The target is a DUF982 domain-containing protein from Shinella, or possibly one domain of it: MKRGQWSEPVTFETQRHGQYRTIASAEEAAGVLIGQWPREDGKALRKACKACLDALEGLGDAETARRAFLRAADEAKVYTCDRDEMPTVRPGED

The starting binder is a nanobody, numbered sequentially rather than by an antibody scheme: QVQLVESGGGLVQAGGSLRLSCTASGRIDSRFVMAWFRQAPGKERDRVSAILLANGVKWYHDSVKGRFTISRDNAKNTVYLQMNSLKPEDTAVYYCAAIEFAGLYDGTRKYYWGQGTQVTVSS

This is the structural model for those sequences.
């Protein structure tokens, strides 16, 4: 099992409209955050980076990283939904 | 406190390959991201690839995906950029960089930079 595994995945819309990705761990969230993020500033973004790293290092719990990632997505106006909450139009593809 | 030493640049024909190396010394640990940037004349410095030392998760700019591979040697604090199928537009000075992951988006934190190594891809 990957370190930092979440009990529920997160599906979010990428910077390409209508394209979705699904992640399920602090490891995968860290991979998103080290790439290109829509807003490269913000308190929630910095907290998400720290929470993800803490979870990967065994110093924080995985669910804290999940919540921090969701708050960073909200801060950056990234659309998110859980798999169970996906609109009937299209499920997450990753 | 962190020092980065790059090597492996040079002149190569289009379609060829090069491997860049970057060795970190000083206080580097699992909390760091190491990255490759490049800057062509008259252009801004662009991030090419990155790797989080804690778990090896990687990122690539779309312009290099499928051609470049970032990797690390866990024993030596060294990262590599394997550059295949090189194109003239890959010509740039390539810089190795390091920053704590928690500071990646913190404006009060700055990257540590290597000296840069020239990569020139001829037609």
């Amino acid at each position: 099992m990957k370190r930092g595994q979440w009990s529920e995945p997160v599906t979010f819309e990428t910077q390409r409209h209508g394209q979705y990705r699904t992640i399920a761990s602090a490891e995968e969230a860290a991979g998103v955050l080290i790439g290109q993020w829509p807003r490269e500033d913000g308190k929630a973004l910095r907290k998400a980076c720290k929470a993800c790293l803490d979870a990967l290092e065994g110093l924080g719990d995985a669910e804290t990283a999940r919540r921090a990632f969701l708050r960073a997505a909200d801060e950056a106006k990234v659309y998110t939904c859980d798999r169970d909450e996906m609109p009937t139009v299209r499920p997450g593809e990753d | 406190q962190v020092q980065l030493v790059e090597s492996g640049g040079g002149l190569v024909q289009a379609g060829g390959s090069l491997r860049l190396s970057c060795t970190a010394s000083g206080r580097i640990d699992s909390r760091f991201v190491m990255a490759w940037f490049r800057q062509a004349p008259g252009k801004e410095r662009d991030r090419v690839s990155a790797i989080l030392l804690a778990n090896g998760v990687k990122w690539y700019h779309d312009s290099v995906k499928g051609r470049f591979t970032i990797s690390r040697d866990n024993a030596k604090n060294t990262v590599y950029l394997q550059m295949n199928s090189l194109k003239p537009e890959d010509t740039a000075v390539y810089y190795c960089a390091a920053i704590e992951f928690a500071g990646l988006y913190d404006g009060t934190r700055k990257y540590y930079w290597g000296q840069g190594t020239q990569v020139t891809v001829s037609s």

The site spans helices and neighbouring loops. From CDR3, the binder's Phe101 rests against the target's Ala30, Leu33, Ile34, Cys49 and Leu53, and its Tyr105 against the target's Glu40 and Leu45. CDR1 and CDR2 also cover the target's Ile34. Each trial mutates the working design, the best binder so far. All structures and effects on binding here come from a prediction model, not from laboratory measurement.

Could Tyr105Asp with Arg109Phe, both in CDR3, weaken the interaction? Yes, it is predicted to weaken greatly. Tyr105 gives up the ring that lies against the target's Glu40 and Leu45, while Arg109 has no stable contact to lose. The variant cannot be placed reliably, and neither mutation can be singled out.

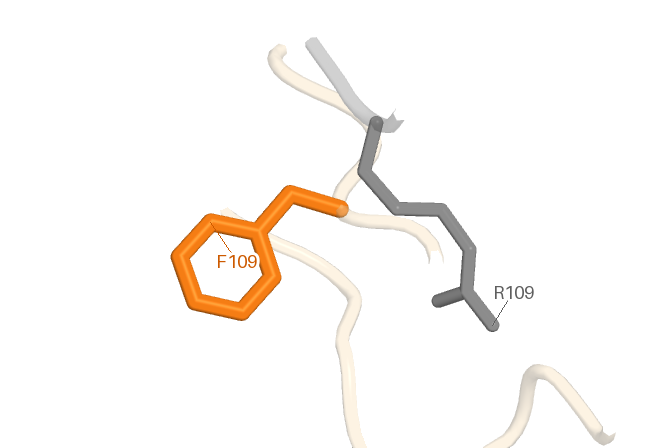
Arg109Phe, with no target residue near enough to draw; close-ups show old side chains gray, new ones orange and target residues blue. Throughout, dashed lines are the polar contacts of just the one model drawn; the description keeps to bonds found in a majority of the models.

Would Leu104Ser with Arg109Phe help or hurt? Hurt, and badly, by prediction. The new Phe109 packs against the target's Glu40, Leu45, Arg46 and Cys49, and Ser104 grazes its Arg46, where neither old side chain had a lasting contact. The binder's Phe101 loses the target's Ala30, but that hardly explains so large a drop.

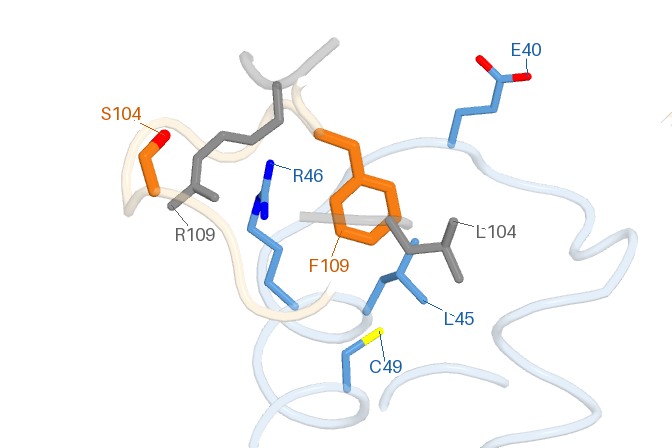
Arg109Phe and Leu104Ser with the target's Glu40, Leu45, Arg46 and Cys49.

How does Tyr105Asp with Tyr111Arg, also in CDR3, look for binding? Unremarkable, with predicted binding about unchanged. Asp105 loses the tyrosine's packing, while Arg111 hydrogen-bonds to the backbone of the target's Glu40 from a previously idle position. Gain and loss may cancel, and the starting binder remains the working design.

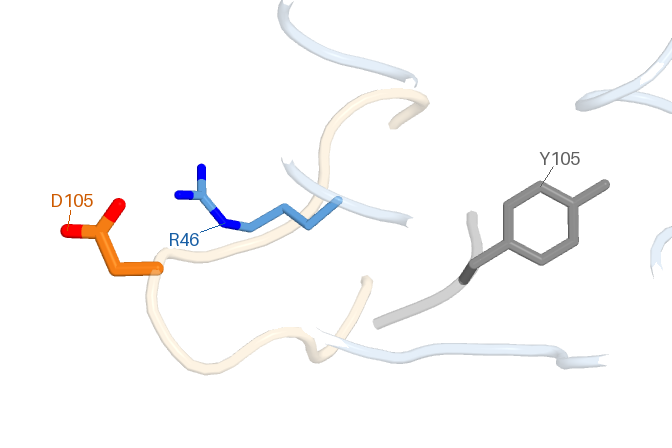
Tyr105Asp with the target's Arg46.

Imagine the working design with Ala50Ile in CDR2 and Phe101Gly. How would its affinity compare? It is predicted to be far lower, and no dependable pose emerges. Glycine removes the ring covering the target's hydrophobic patch, while isoleucine adds bulk where Ala50 just brushes the target's Ile34. Either could be responsible.

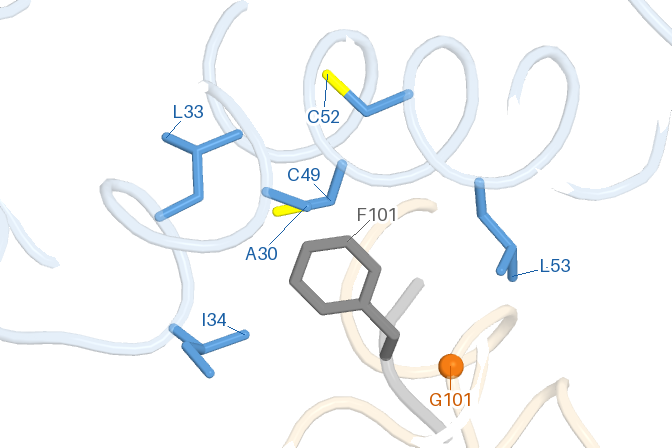
Phe101Gly with the target's Leu33, Ile34, Cys49 and Leu53.

Does Phe101Ile with Leu104Arg improve complementarity? No, predicted binding worsens sharply. Ile101 keeps only the target's Leu53, the pose shifts, and the binder's Trp59 leaves the target's Ile34. The binder's Arg104 and Arg31 form salt bridges to the target's Glu57, but these apparently cannot replace the hydrophobic packing.

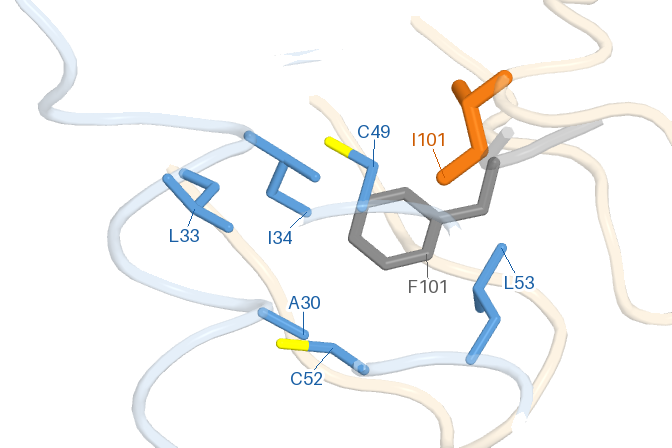
Phe101Ile with the target's Leu33, Ile34, Cys49 and Leu53.

Could Val57Ala in CDR2 with Asp106Val in CDR3 weaken the interaction? Yes, severely in the model, which finds no convincing pose. Alanine shortens a side chain resting on the target's Gly31, and valine removes a negative charge near its Arg46. Both losses could matter.

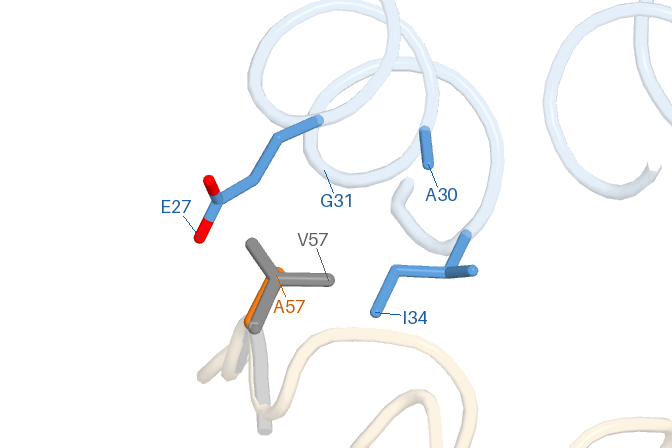
Val57Ala with the target's Glu27, Ala30, Gly31 and Ile34.

Would Phe101His with Tyr105Trp help or hurt? It is expected to hurt a great deal, and the binder's placement becomes uncertain. Both positions stay aromatic, but histidine may be too polar for the target's hydrophobic patch, or tryptophan too large for the space by its Leu45.

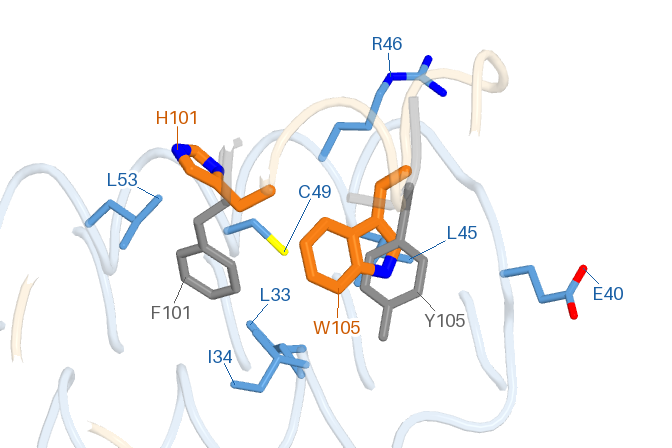
Tyr105Trp and Phe101His with the target's Leu33, Ile34, Glu40, Leu45 and Leu53.

How does Ala54Leu in CDR2 with Arg109Phe look? Promising: predicted binding improves, and this becomes the working design. Ala54 only skims the target's Leu53 and Glu57, whereas the longer leucine packs against its Leu56. Phe109 has no consistent contact here. The binder's Arg31 now leans on the target's Glu57, while its Ser30 loses a hydrogen bond to that residue. The added hydrophobic contact is a plausible cause, though this pair does not isolate it.

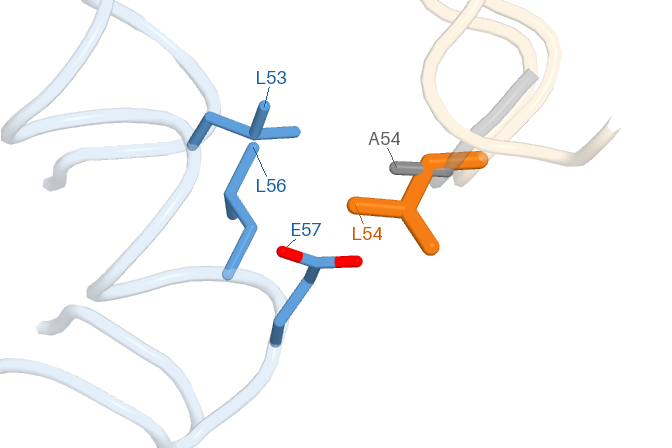
Ala54Leu with the target's Leu53, Leu56 and Glu57.

Imagine changing only Ala50Gln. How would affinity compare? It would be much lower, by prediction. Glutamine packs against the target's Ile34 and hydrogen-bonds to its backbone, and the binder's Asp106 gains a salt bridge to the target's Arg46. However, the binder's Arg47 and Tyr105 lose their hydrogen bonds to the backbone of the target's Gly35. A larger residue here seems to disturb its neighbours.

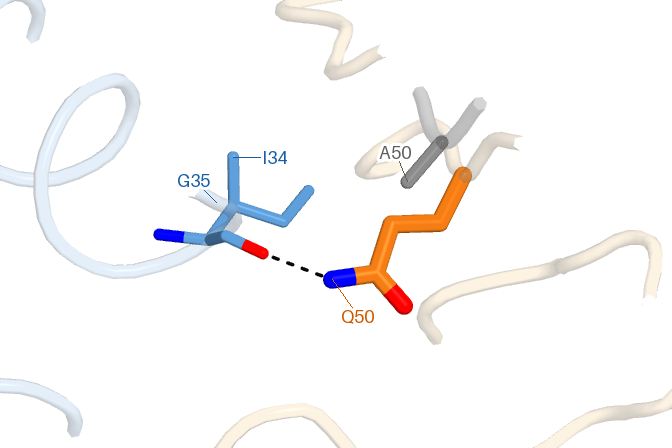
Ala50Gln with the target's Ile34 and Gly35.

Does Leu54His improve complementarity? No, predicted binding falls steeply, leaving no trustworthy pose. A polar ring probably makes a poor substitute for leucine against the target's nonpolar Leu56.

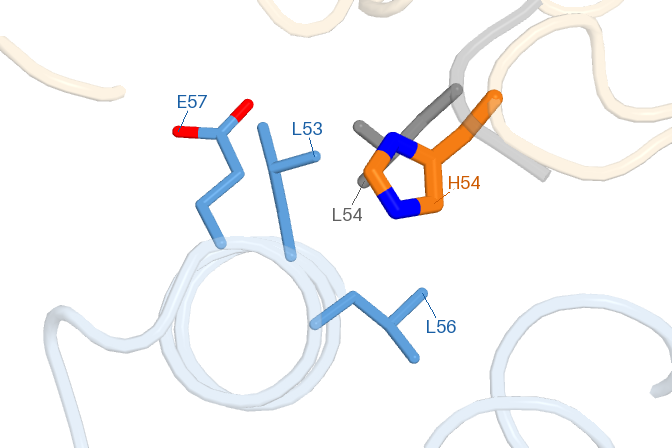
Leu54His with the target's Leu53, Leu56 and Glu57.

Could Tyr105Asp with Thr108Ser, both in CDR3, weaken the interaction? Unlikely; it is predicted to strengthen it, and both mutations join the working design. Tyr105 has been hydrogen-bonding to the backbone of the target's Leu33 and Gly35 and packing against its Leu33, Glu40, Leu45 and Cys49. Asp105 instead forms a salt bridge with the target's Arg46, which the binder's Phe109 now also packs against. Ser108 lightly touches the target's Asp41. Asp105 and Phe109 fare poorly together in the first trial, so their value seems to depend on the surrounding sequence.

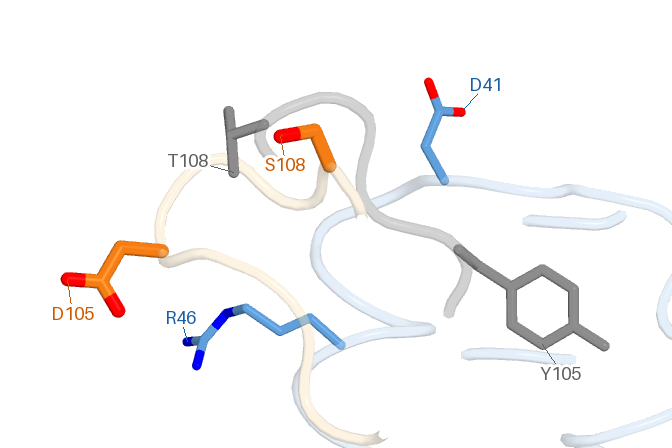
Tyr105Asp and Thr108Ser with the target's Asp41 and Arg46.

Would Gly107Asp in CDR3 with Tyr111Thr help or hurt? Hurt, by a wide computed margin. Gly107 makes a backbone-to-backbone hydrogen bond with the target's Gly42, whereas Asp107 makes a backbone hydrogen bond to its Arg46 instead. Position 111 holds no steady contact either way. The binder's loop may need glycine's flexibility, though the threonine could also contribute.

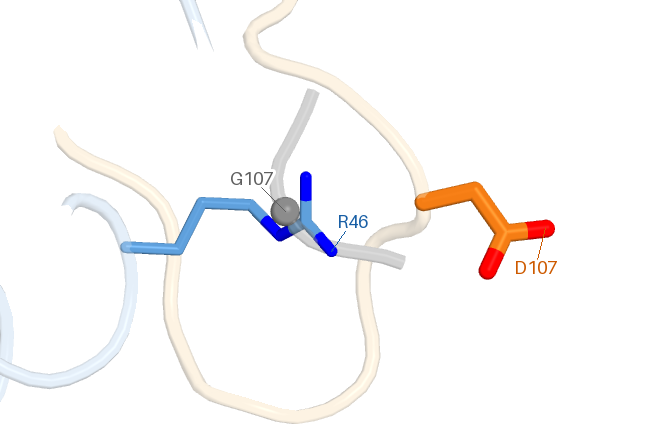
Gly107Asp with the target's Arg46.

How does Leu52Met in CDR2 with Phe109Trp look? Poor; predicted binding deteriorates greatly, with no settled pose. Leu52 sits against the target's Leu53, and Phe109 by now against its Asp41, Leu45 and Arg46. Both replacements are hydrophobic, so shape may be the problem at one position or both.

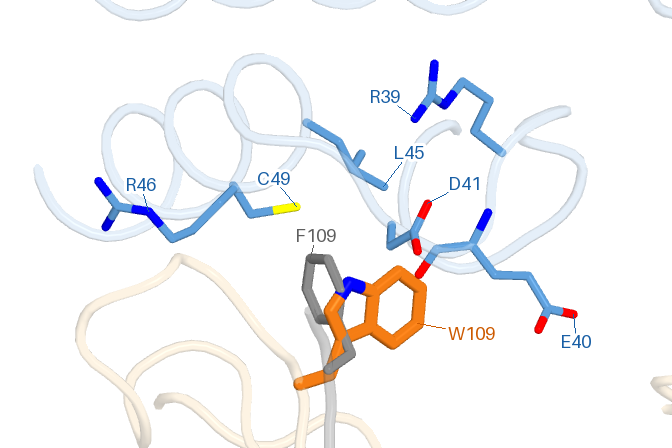
Phe109Trp with the target's Glu40, Asp41, Leu45, Arg46 and Cys49.

Imagine a version with Asp106Asn and Tyr111Asp. How would its affinity compare? The prediction is far lower. Asp106 only grazes the target's Lys43, neither new residue holds a contact, and the binder's Val57 leaves the target's Gly31. Charge offers a possible explanation: the pair removes an acid near the target's Lys43 and adds one that may face its acidic Glu40 and Asp41.

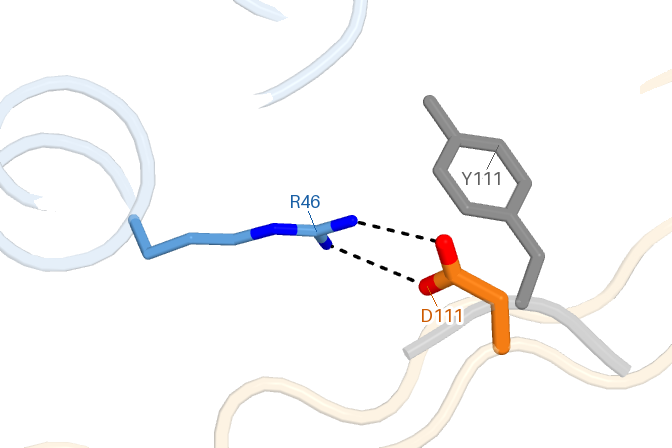
Tyr111Asp with the target's Arg46.

Does Val33Met in CDR1 with Leu54Ala improve complementarity? No, modelled binding is much worse, and the pose is uncertain. Methionine lengthens a side chain already touching the target's Ile34, while alanine removes the bulk lying against its Leu56 and Glu57.

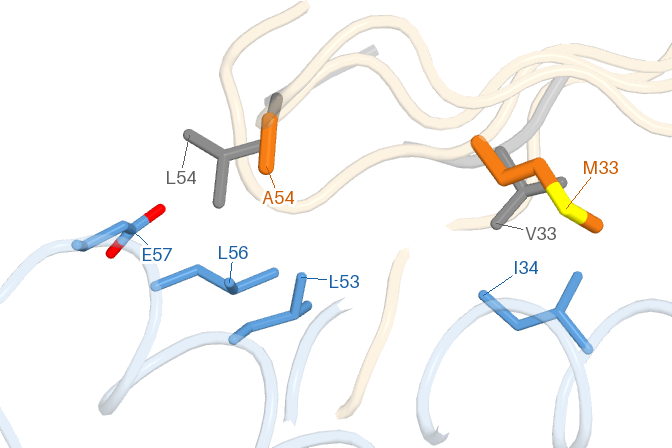
Leu54Ala and Val33Met with the target's Ile34, Leu53, Leu56 and Glu57.

Could Leu54Ala alone weaken the interaction? Yes, the predicted loss is large, again without a reliable pose. Shortening this side chain is enough by itself, so Val33Met need not be at fault in the previous trial. Together with the histidine result, this suggests that the binder relies on leucine's nonpolar reach toward the target's Leu56.

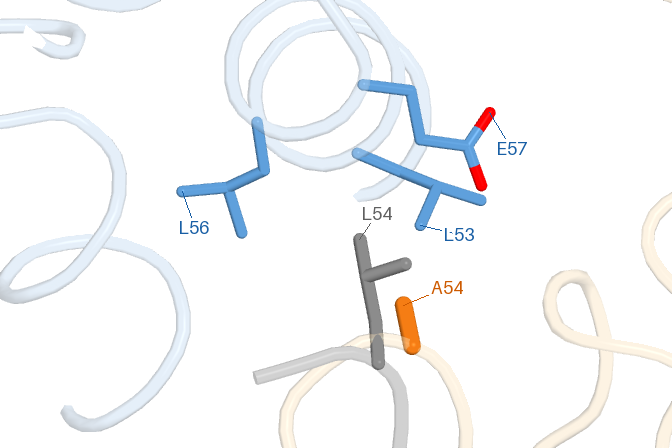
Leu54Ala with the target's Leu53, Leu56 and Glu57.

Would Tyr111Arg alone help or hurt? Help, according to the prediction, and it is kept. Tyrosine has no lasting contact, whereas arginine forms salt bridges with the target's Glu40 and Asp41 and hydrogen-bonds to that Glu40's backbone. A long, positive side chain appears to suit this acidic loop. The binder's Leu54 also gains the target's Leu53, while its Phe101 loses the target's Ala30.

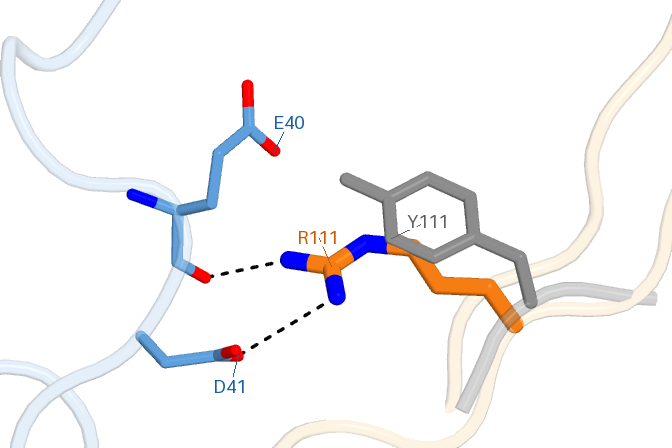
Tyr111Arg with the target's Glu40 and Asp41.

The best design overall carries Ala54Leu, Tyr105Asp, Thr108Ser, Arg109Phe and Tyr111Arg. It is predicted to bind far better than the start, with a confidently modelled interface: QVQLVESGGGLVQAGGSLRLSCTASGRIDSRFVMAWFRQAPGKERDRVSAILLLNGVKWYHDSVKGRFTISRDNAKNTVYLQMNSLKPEDTAVYYCAAIEFAGLDDGSFKRYWGQGTQVTVSS

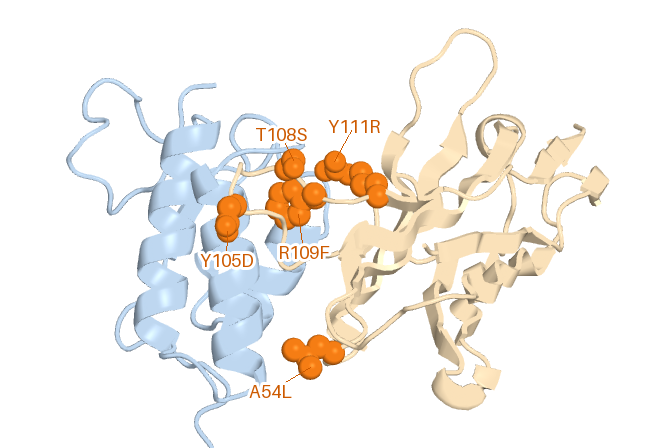
The final complex, with the target pale blue, the binder pale orange and the mutated side chains as orange spheres.

The predictions favor a binder that covers the target's hydrophobic helical surface. Phe101 fills the patch formed by the target's Leu33, Ile34, Cys49 and Leu53. The binder's Val33, Ala50, Leu52 and Trp59 surround the target's Ile34, and its Leu54 extends the cover to the target's Leu56. Beside this core, they favor matched charges: an acid at binder position 105 for the target's Arg46, and arginine at 111 for the target's Glu40 and Asp41. The binder's Phe109 lies against the target's Leu45 and Arg46, and its Gly107 bonds to the backbone of the target's Gly42.

The clearest things to avoid are alanine or histidine at binder position 54 and glutamine at 50. Replacing Phe101 or Gly107, enlarging Phe109 and putting an acid at 111 also look unfavorable, although each is tested only alongside another mutation. New polar contacts do not assure a predicted gain when they come at the cost of existing packing or backbone hydrogen bonds.